The target was ParG, from Cyanobacteriota.

Target sequence: MSLCKNLGMAKETTMHVVIPAELKKEFKSSCVLEGVNMSQVVCELIQEWLDRRKAKTDKPNEPRNS

Starting minibinder sequence: NEEEEEEGGAARALSLLLRLSSVPKDEVTDEEARRLAEEAKEIIPEIRRTLSSKTARVLTRPIITNVSKIAAAAGSSAAALLQ

Backbone model:
């Protein structure tokens, strides 16, 4: 189940990613230590990335319209 | 999964994690250890500010641990840069 902040009864889907084996190993181990699963963390990282893109778009416009 | 456009904290942290995982600890120099610690010092506060506490620790814990191990292997005080 996806753990994005706005999801209650999530309509889950999957995606297939290819990542370096060592990165996956470190990431999985860190998730275990923090008591979260990889899907939870990936969902938040994606959300943060999306939020930053939105802020990036607004940030360049800030000095123009004022 | 992230990309390379803008240097967001999460993207930089994942990239650093990969590099730290690839460093042969027996071959690291003091200078390399210092460069890695400097990058971590810049990245960690940013990801703590932008991510939830748990997700930030998922990234910061292995960064700090690996930098500390690399610095120790190099005989370097570089880990102090993370203080």
């Amino acid at each position: 189940m996806s753990l994005c902040k706005n999801l209650g009864m999530a309509k889950e889907t999957t995606m297939h990613v290819v990542i370096p084996a060592e990165l996956k190993k470190e990431f999985k181990s860190s998730c275990v230590l923090e008591g979260v699963n990889m899907s939870q963390v990936v969902c938040e990282l994606i959300q943060e990335w999306l939020d930053r893109r939105k802020a990036k778009t607004d940030k360049p416009n800030e000095p123009r319209n004022s | 999964n992230e990309e390379e456009e803008e240097e967001g904290g999460a993207a930089r942290a994942l990239s650093l994690l990969l590099r730290l995982s690839s460093v042969p600890k027996d071959e690291v120099t003091d200078e390399e250890a210092r460069r890695l610690a400097e990058e971590a010092k810049e990245i960690i506060p940013e990801i703590r500010r932008t991510l939830s506490s748990k997700t930030a620790r998922v990234l910061t814990r292995p960064i700090i641990t690996n930098v500390s191990k690399i610095a120790a292997a190099a005989g370097s005080s570089a880990a102090a840069l993370l203080q």

All the structures and binding outcomes that follow were computed, not measured.

The first mutant carried V58→M and was a far poorer predicted binder than the starting design. V58, in the binder's third helix, had rested against target F27, C31, E34 and V41, with its backbone hydrogen-bonded to target S30. With methionine there, the binder could not be placed reliably on ParG. Both side chains are nonpolar, so the likely trouble was shape: a long methionine may not fit where a compact valine did. The starting sequence remained the working design.

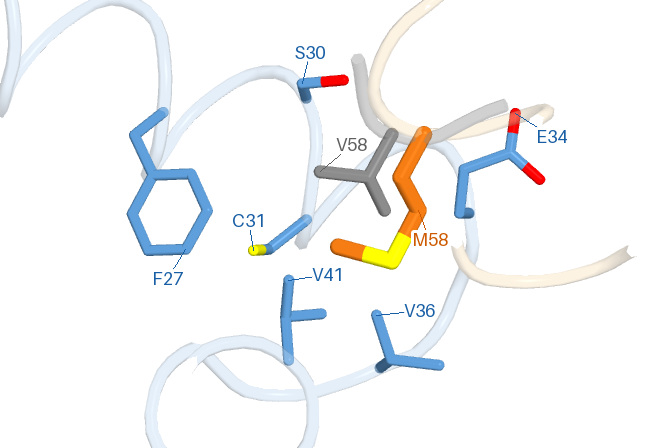
V58→M overlaid on the earlier pose near target F27, S30, C31 and V41, with the old side chain gray, the new one orange and target residues blue. Dashes in these pictures mark polar contacts in a single prediction; some don't hold up in repeat predictions, and the text doesn't count them.

Combining G8→A, L14→N and V58→Y was predicted to diminish binding severely. Binder G8 had only grazed target R52, and binder L14 had lightly touched target L23 and L45. The mutant had no dependable docking arrangement and was dropped. A tyrosine ring could well have crowded the valine's site, though the accompanying swaps may have contributed.

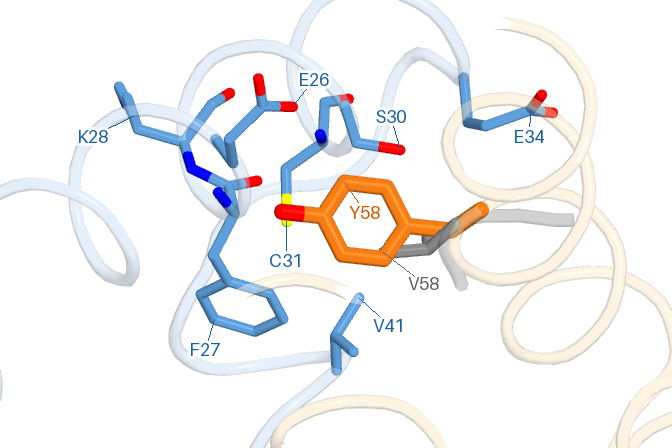
V58→Y overlaid on the earlier pose, with target F27, S30, C31, E34 and V41.

With L18→I, K41→R and L51→R, the design ranked much lower. Binder L18 had leaned on target P20, the loop residue L51 had lain against target L45 and E48, and binder K41 had no consistent partner. Arginine might seem a good match for a nearby glutamate, but it also puts charge beside a leucine. No credible complex emerged to show which swap mattered, and none was kept.

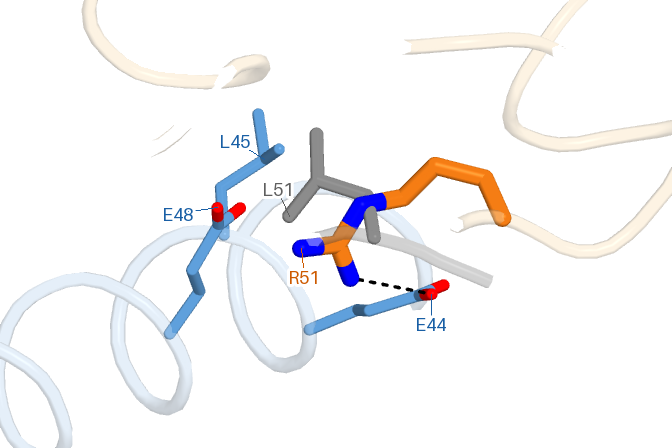
L51→R beside target E44, L45 and E48.

The single swap P62→I was computed to be favorable. Proline, in the binder's third helix, had contacted only target S30, whereas isoleucine also reached E26 and F27. It probably covered more nonpolar surface, and it restored the backbone NH that proline cannot offer a helix. Elsewhere, binder A10 settled against target L45 and E48, and the backbone of binder G9 gained a hydrogen bond to E48. This mutant became the working design.

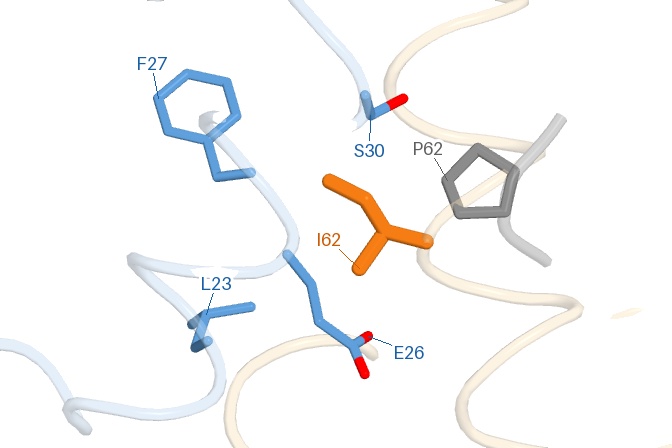
P62→I among target L23, E26, F27 and S30.

The calculation strongly disfavored V58→S. In the working design, V58 was nestled against target F27, S30, C31 and E34; with serine, the binding mode became uncertain. Serine is small and polar, and presumably left this largely nonpolar site underfilled. Taken with the methionine result, this suggested a need for both the right size and a hydrophobic surface. Valine stayed.

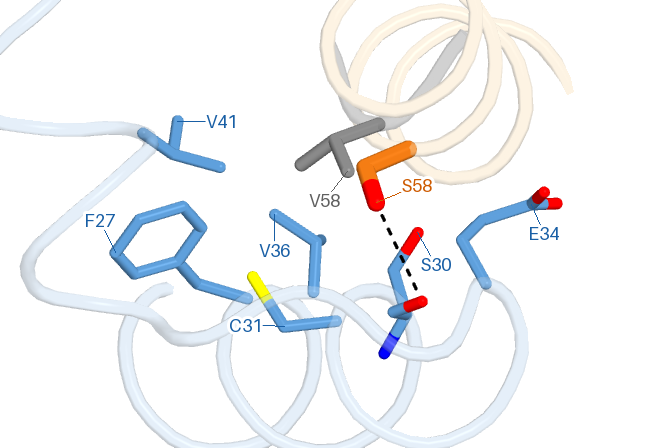
V58→S with target F27, S30, C31, E34, V36 and V41.

A mutant bearing N1→S, L14→V and A79→V was a better predicted binder. Binder positions 1 and 79 had no lasting contact with ParG before or after. In the first helix, V14 merely brushed target L45, which L14 had packed against, and the hydrogen bond from binder G9 to target E48 disappeared. These contacts did not explain the gain, and no one swap could be credited. All three entered the working design.

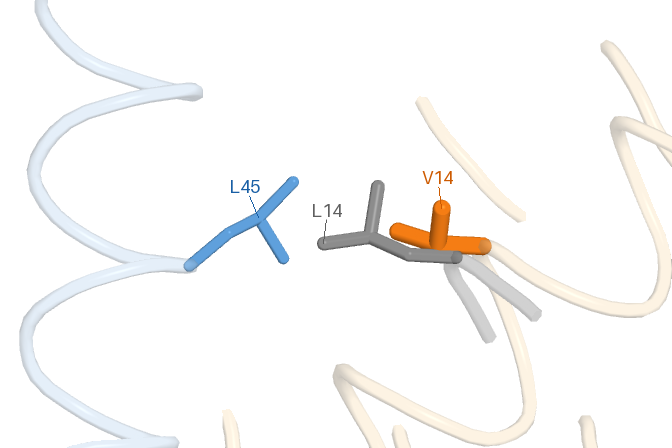
L14→V next to target L45.

Together, G9→S, V58→G and R61→D were computed to be highly unfavorable. Binder G9 had only skimmed target R52, but R61 had lain along target S30 and L33 and formed a salt bridge with E34. Aspartate would set a negative charge near that glutamate, while glycine would remove the valine side chain that faced target F27 and C31. Either could account for the lack of a trustworthy pose, and the mutant was set aside.

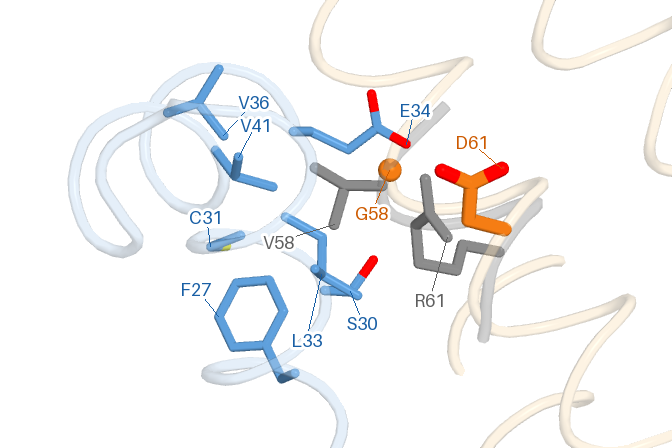
V58→G and R61→D overlaid on the earlier pose, with target F27, S30, C31, L33 and E34.

The swaps E4→L, T50→S and I62→E made a much poorer predicted binder. Binder E4 had made no regular contact and T50 had scarcely reached target E48, whereas I62 had covered target E26, F27 and S30. A carboxylate beside an aromatic ring and another carboxylate was the likeliest reason that no convincing complex formed, though this swap was not tested alone. The working design was retained.

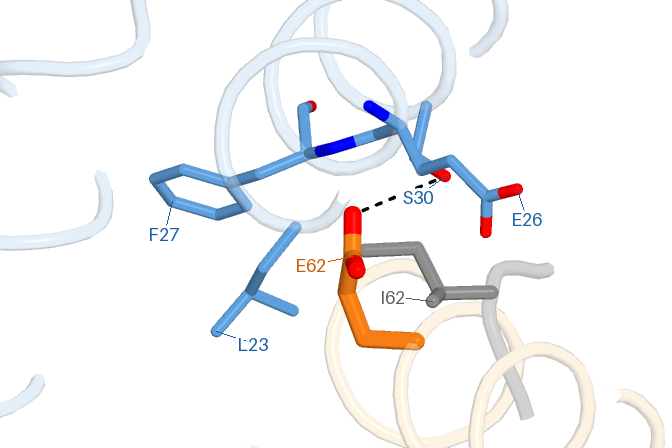
I62→E facing target L23, E26, F27 and S30.

S21→H left predicted binding essentially unchanged. Serine, in the binder's first helix, had sat just within reach of target P20 and L23. Histidine lay against target E22 and L23 and hydrogen-bonded to E26. The new contacts brought no clear benefit, perhaps because a polar group gives up bonds to water in order to make them, and the swap was not adopted.

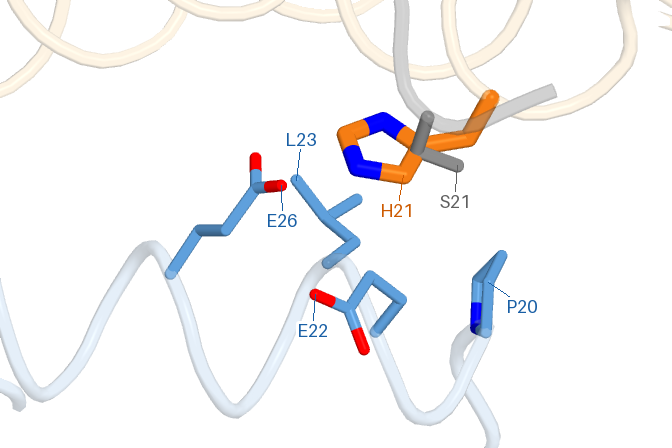
S21→H near target P20, E22, L23 and E26.

With S15→A, the design ranked about level. Neither side chain at this first-helix position engaged ParG consistently, although binder A10 lost its packing on target L45. Alanine generally suits a helix better than serine, but no advantage showed here, so S15 remained.

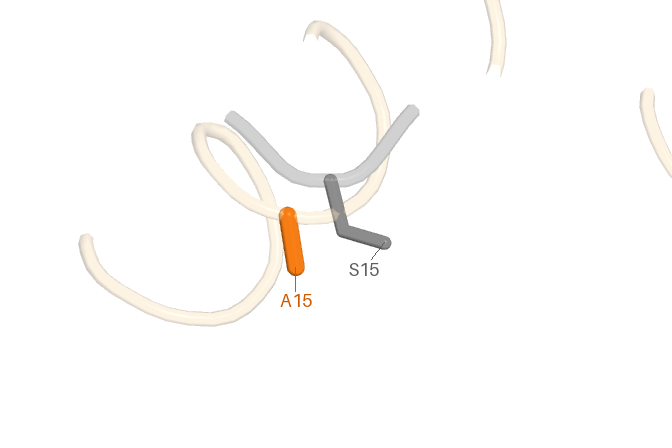
S15→A, with no target residue close enough to be drawn.

The combination of L51→H, R61→M and N66→S ranked far lower. Binder L51 had spanned target E44, L45 and E48, but histidine held on to E48 alone. M61 still lay against target S30, L33 and E34, yet could not form the salt bridge. S66 lost the asparagine's hydrogen bond to target E26, and the backbone bond from binder V58 to target S30 also vanished. Binder K25 gained a salt bridge to target E22 and binder T65 met target E26, evidently without making up for these losses. The blame could not be divided among the swaps, and all were discarded.

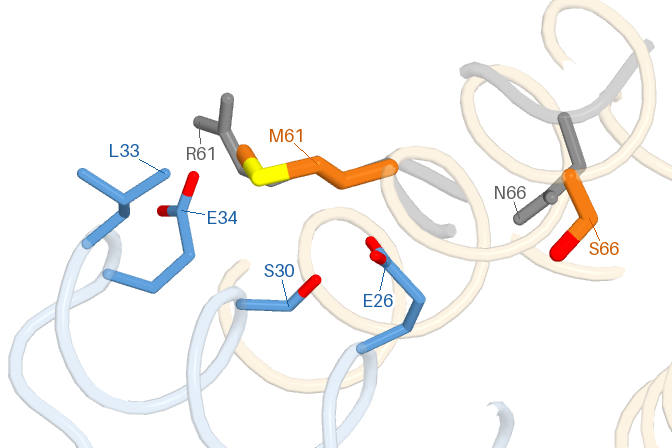
R61→M and N66→S with target E26, S30, L33 and E34.

The calculation neither favored nor disfavored S52→A, R61→N and I62→V taken together. Binder S52 had hydrogen-bonded to target E44 through both backbone and side chain; alanine kept only a glancing contact, and binder L51 also drew away from E44. V62 touched target E26 but no longer F27 or S30. N61 replaced the arginine's packing and salt bridge with hydrogen bonds to target S30 and E34, which may have offset the losses. Neither the salt bridge nor the S52 bonds therefore seemed indispensable. The working design stayed as it was.

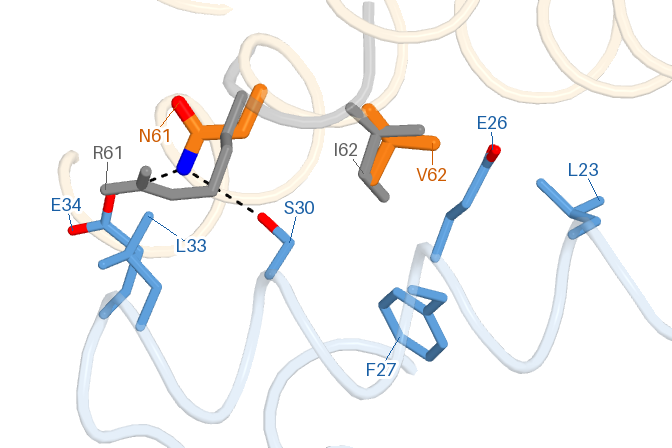
I62→V and R61→N with target E26, F27, S30, L33 and E34.

Making R57→K, V58→Q and N66→R was predicted to diminish binding sharply. Binder R57 had formed a salt bridge with target E34, an option lysine would keep in principle, and binder N66 had hydrogen-bonded to target E26. Glutamine brought a longer, polar side chain to the valine's site by target F27 and C31, making it the main suspect given the earlier swaps there. With no reliable pose to inspect, this remained an inference, and the mutant was not carried forward.

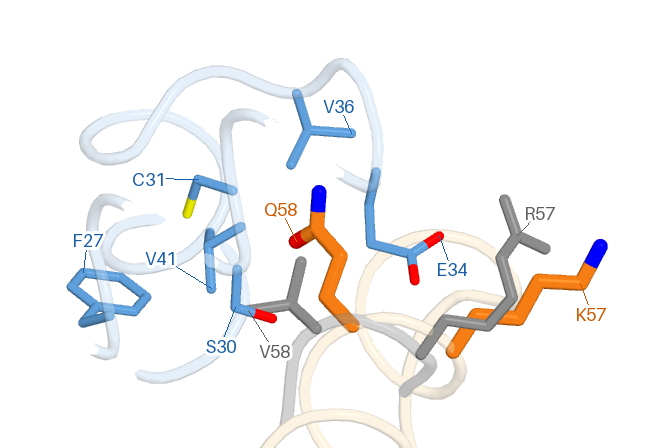
V58→Q and R57→K overlaid on the earlier pose, with target F27, S30, C31, E34 and V36.

T60→I was predicted to boost binding. Position 60 lay in the binder's third helix, but neither threonine nor isoleucine made a steady contact with ParG, so the contacts offered no explanation. Isoleucine may have steadied the helix that presents V58, R61 and I62. The swap joined the working design.

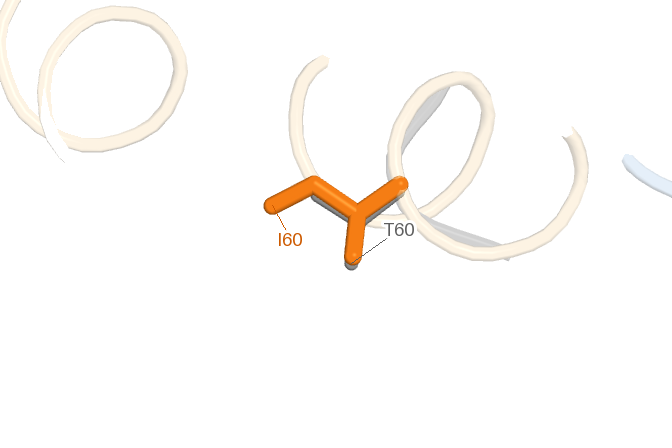
T60→I, with no target residue near enough to appear.

Tried on this updated background, S21→H made no appreciable difference to the ranking. Where serine had grazed target P20 and L23, histidine rested on E22, L23 and E26 and again hydrogen-bonded to E26. As before, richer contact did not mean better predicted binding, and serine was kept.

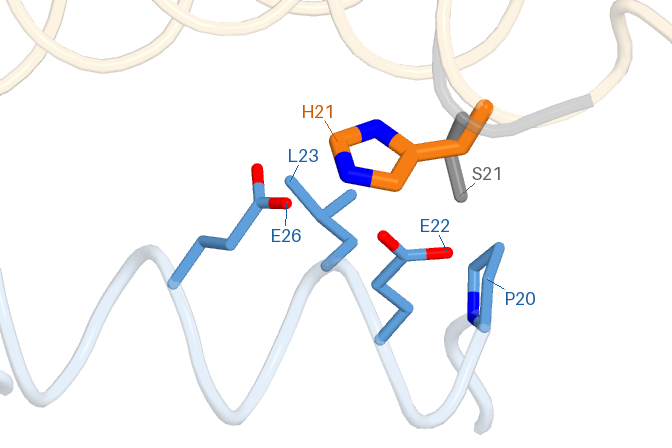
S21→H alongside target P20, E22, L23 and E26.

D30→E was computed to be neutral. This residue of the binder's second helix had no stable target contact in either form, and the swap preserved its charge, so little at the interface had reason to change. Aspartate was retained.

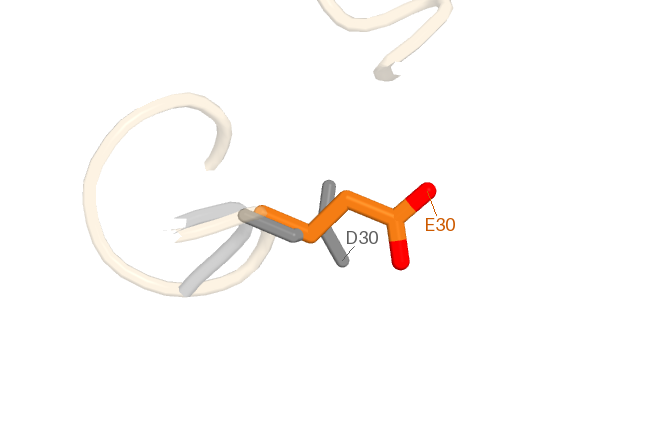
D30→E, with no target residue within drawing range.

The best design overall carried N1→S, L14→V, T60→I, P62→I and A79→V. It was a far better predicted binder than the start, and its interface was modelled with confidence.

Final sequence: SEEEEEEGGAARAVSLLLRLSSVPKDEVTDEEARRLAEEAKEIIPEIRRTLSSKTARVLIRIIITNVSKIAAAAGSSAVALLQ

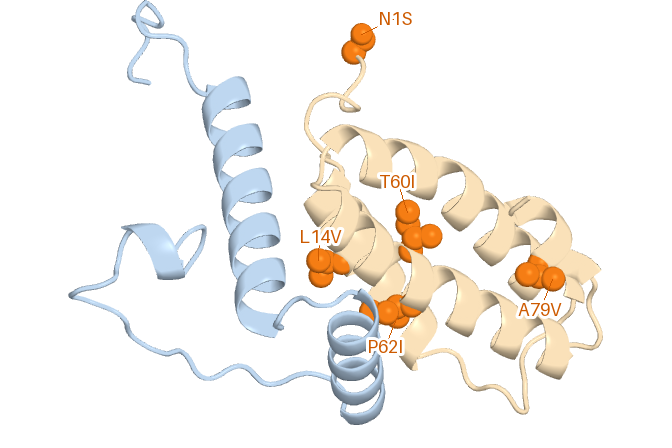
The final complex, with the target pale blue, the binder pale orange and the side chains that differ from the start as orange spheres.

The predictions favored a binder whose third helix laid compact hydrophobic side chains against the ParG surface around F27, S30 and C31. Valine at binder position 58 appeared central: methionine and serine each fared far worse alone, as did every combination that replaced it. At position 62, isoleucine was preferred to proline, and valine was tolerated within a combination.

Around this core, the favored design met the target's glutamates with positive or hydrogen-bonding groups. Binder R57 and R61 paired with target E34, binder N66 and K69 with target E26, and binder S52 and T55 with target E44. These polar contacts looked more negotiable, since a mutant with N61 and A52 held its rank. Further nonpolar contact came from binder A10, L51 and L59 on target L45, and from binder L17 and L18 on target L23. Leucine was the safest choice at position 51, although its replacements were only tried in combination.

The calculations argued against long, bulky, very small or polar residues at position 58 and, less directly, against acidic residues at 61 and 62, close to target E34 and E26. They gave no clear reward for added contacts at position 21, but did favor isoleucine at 60, which supplied no steady contact of its own.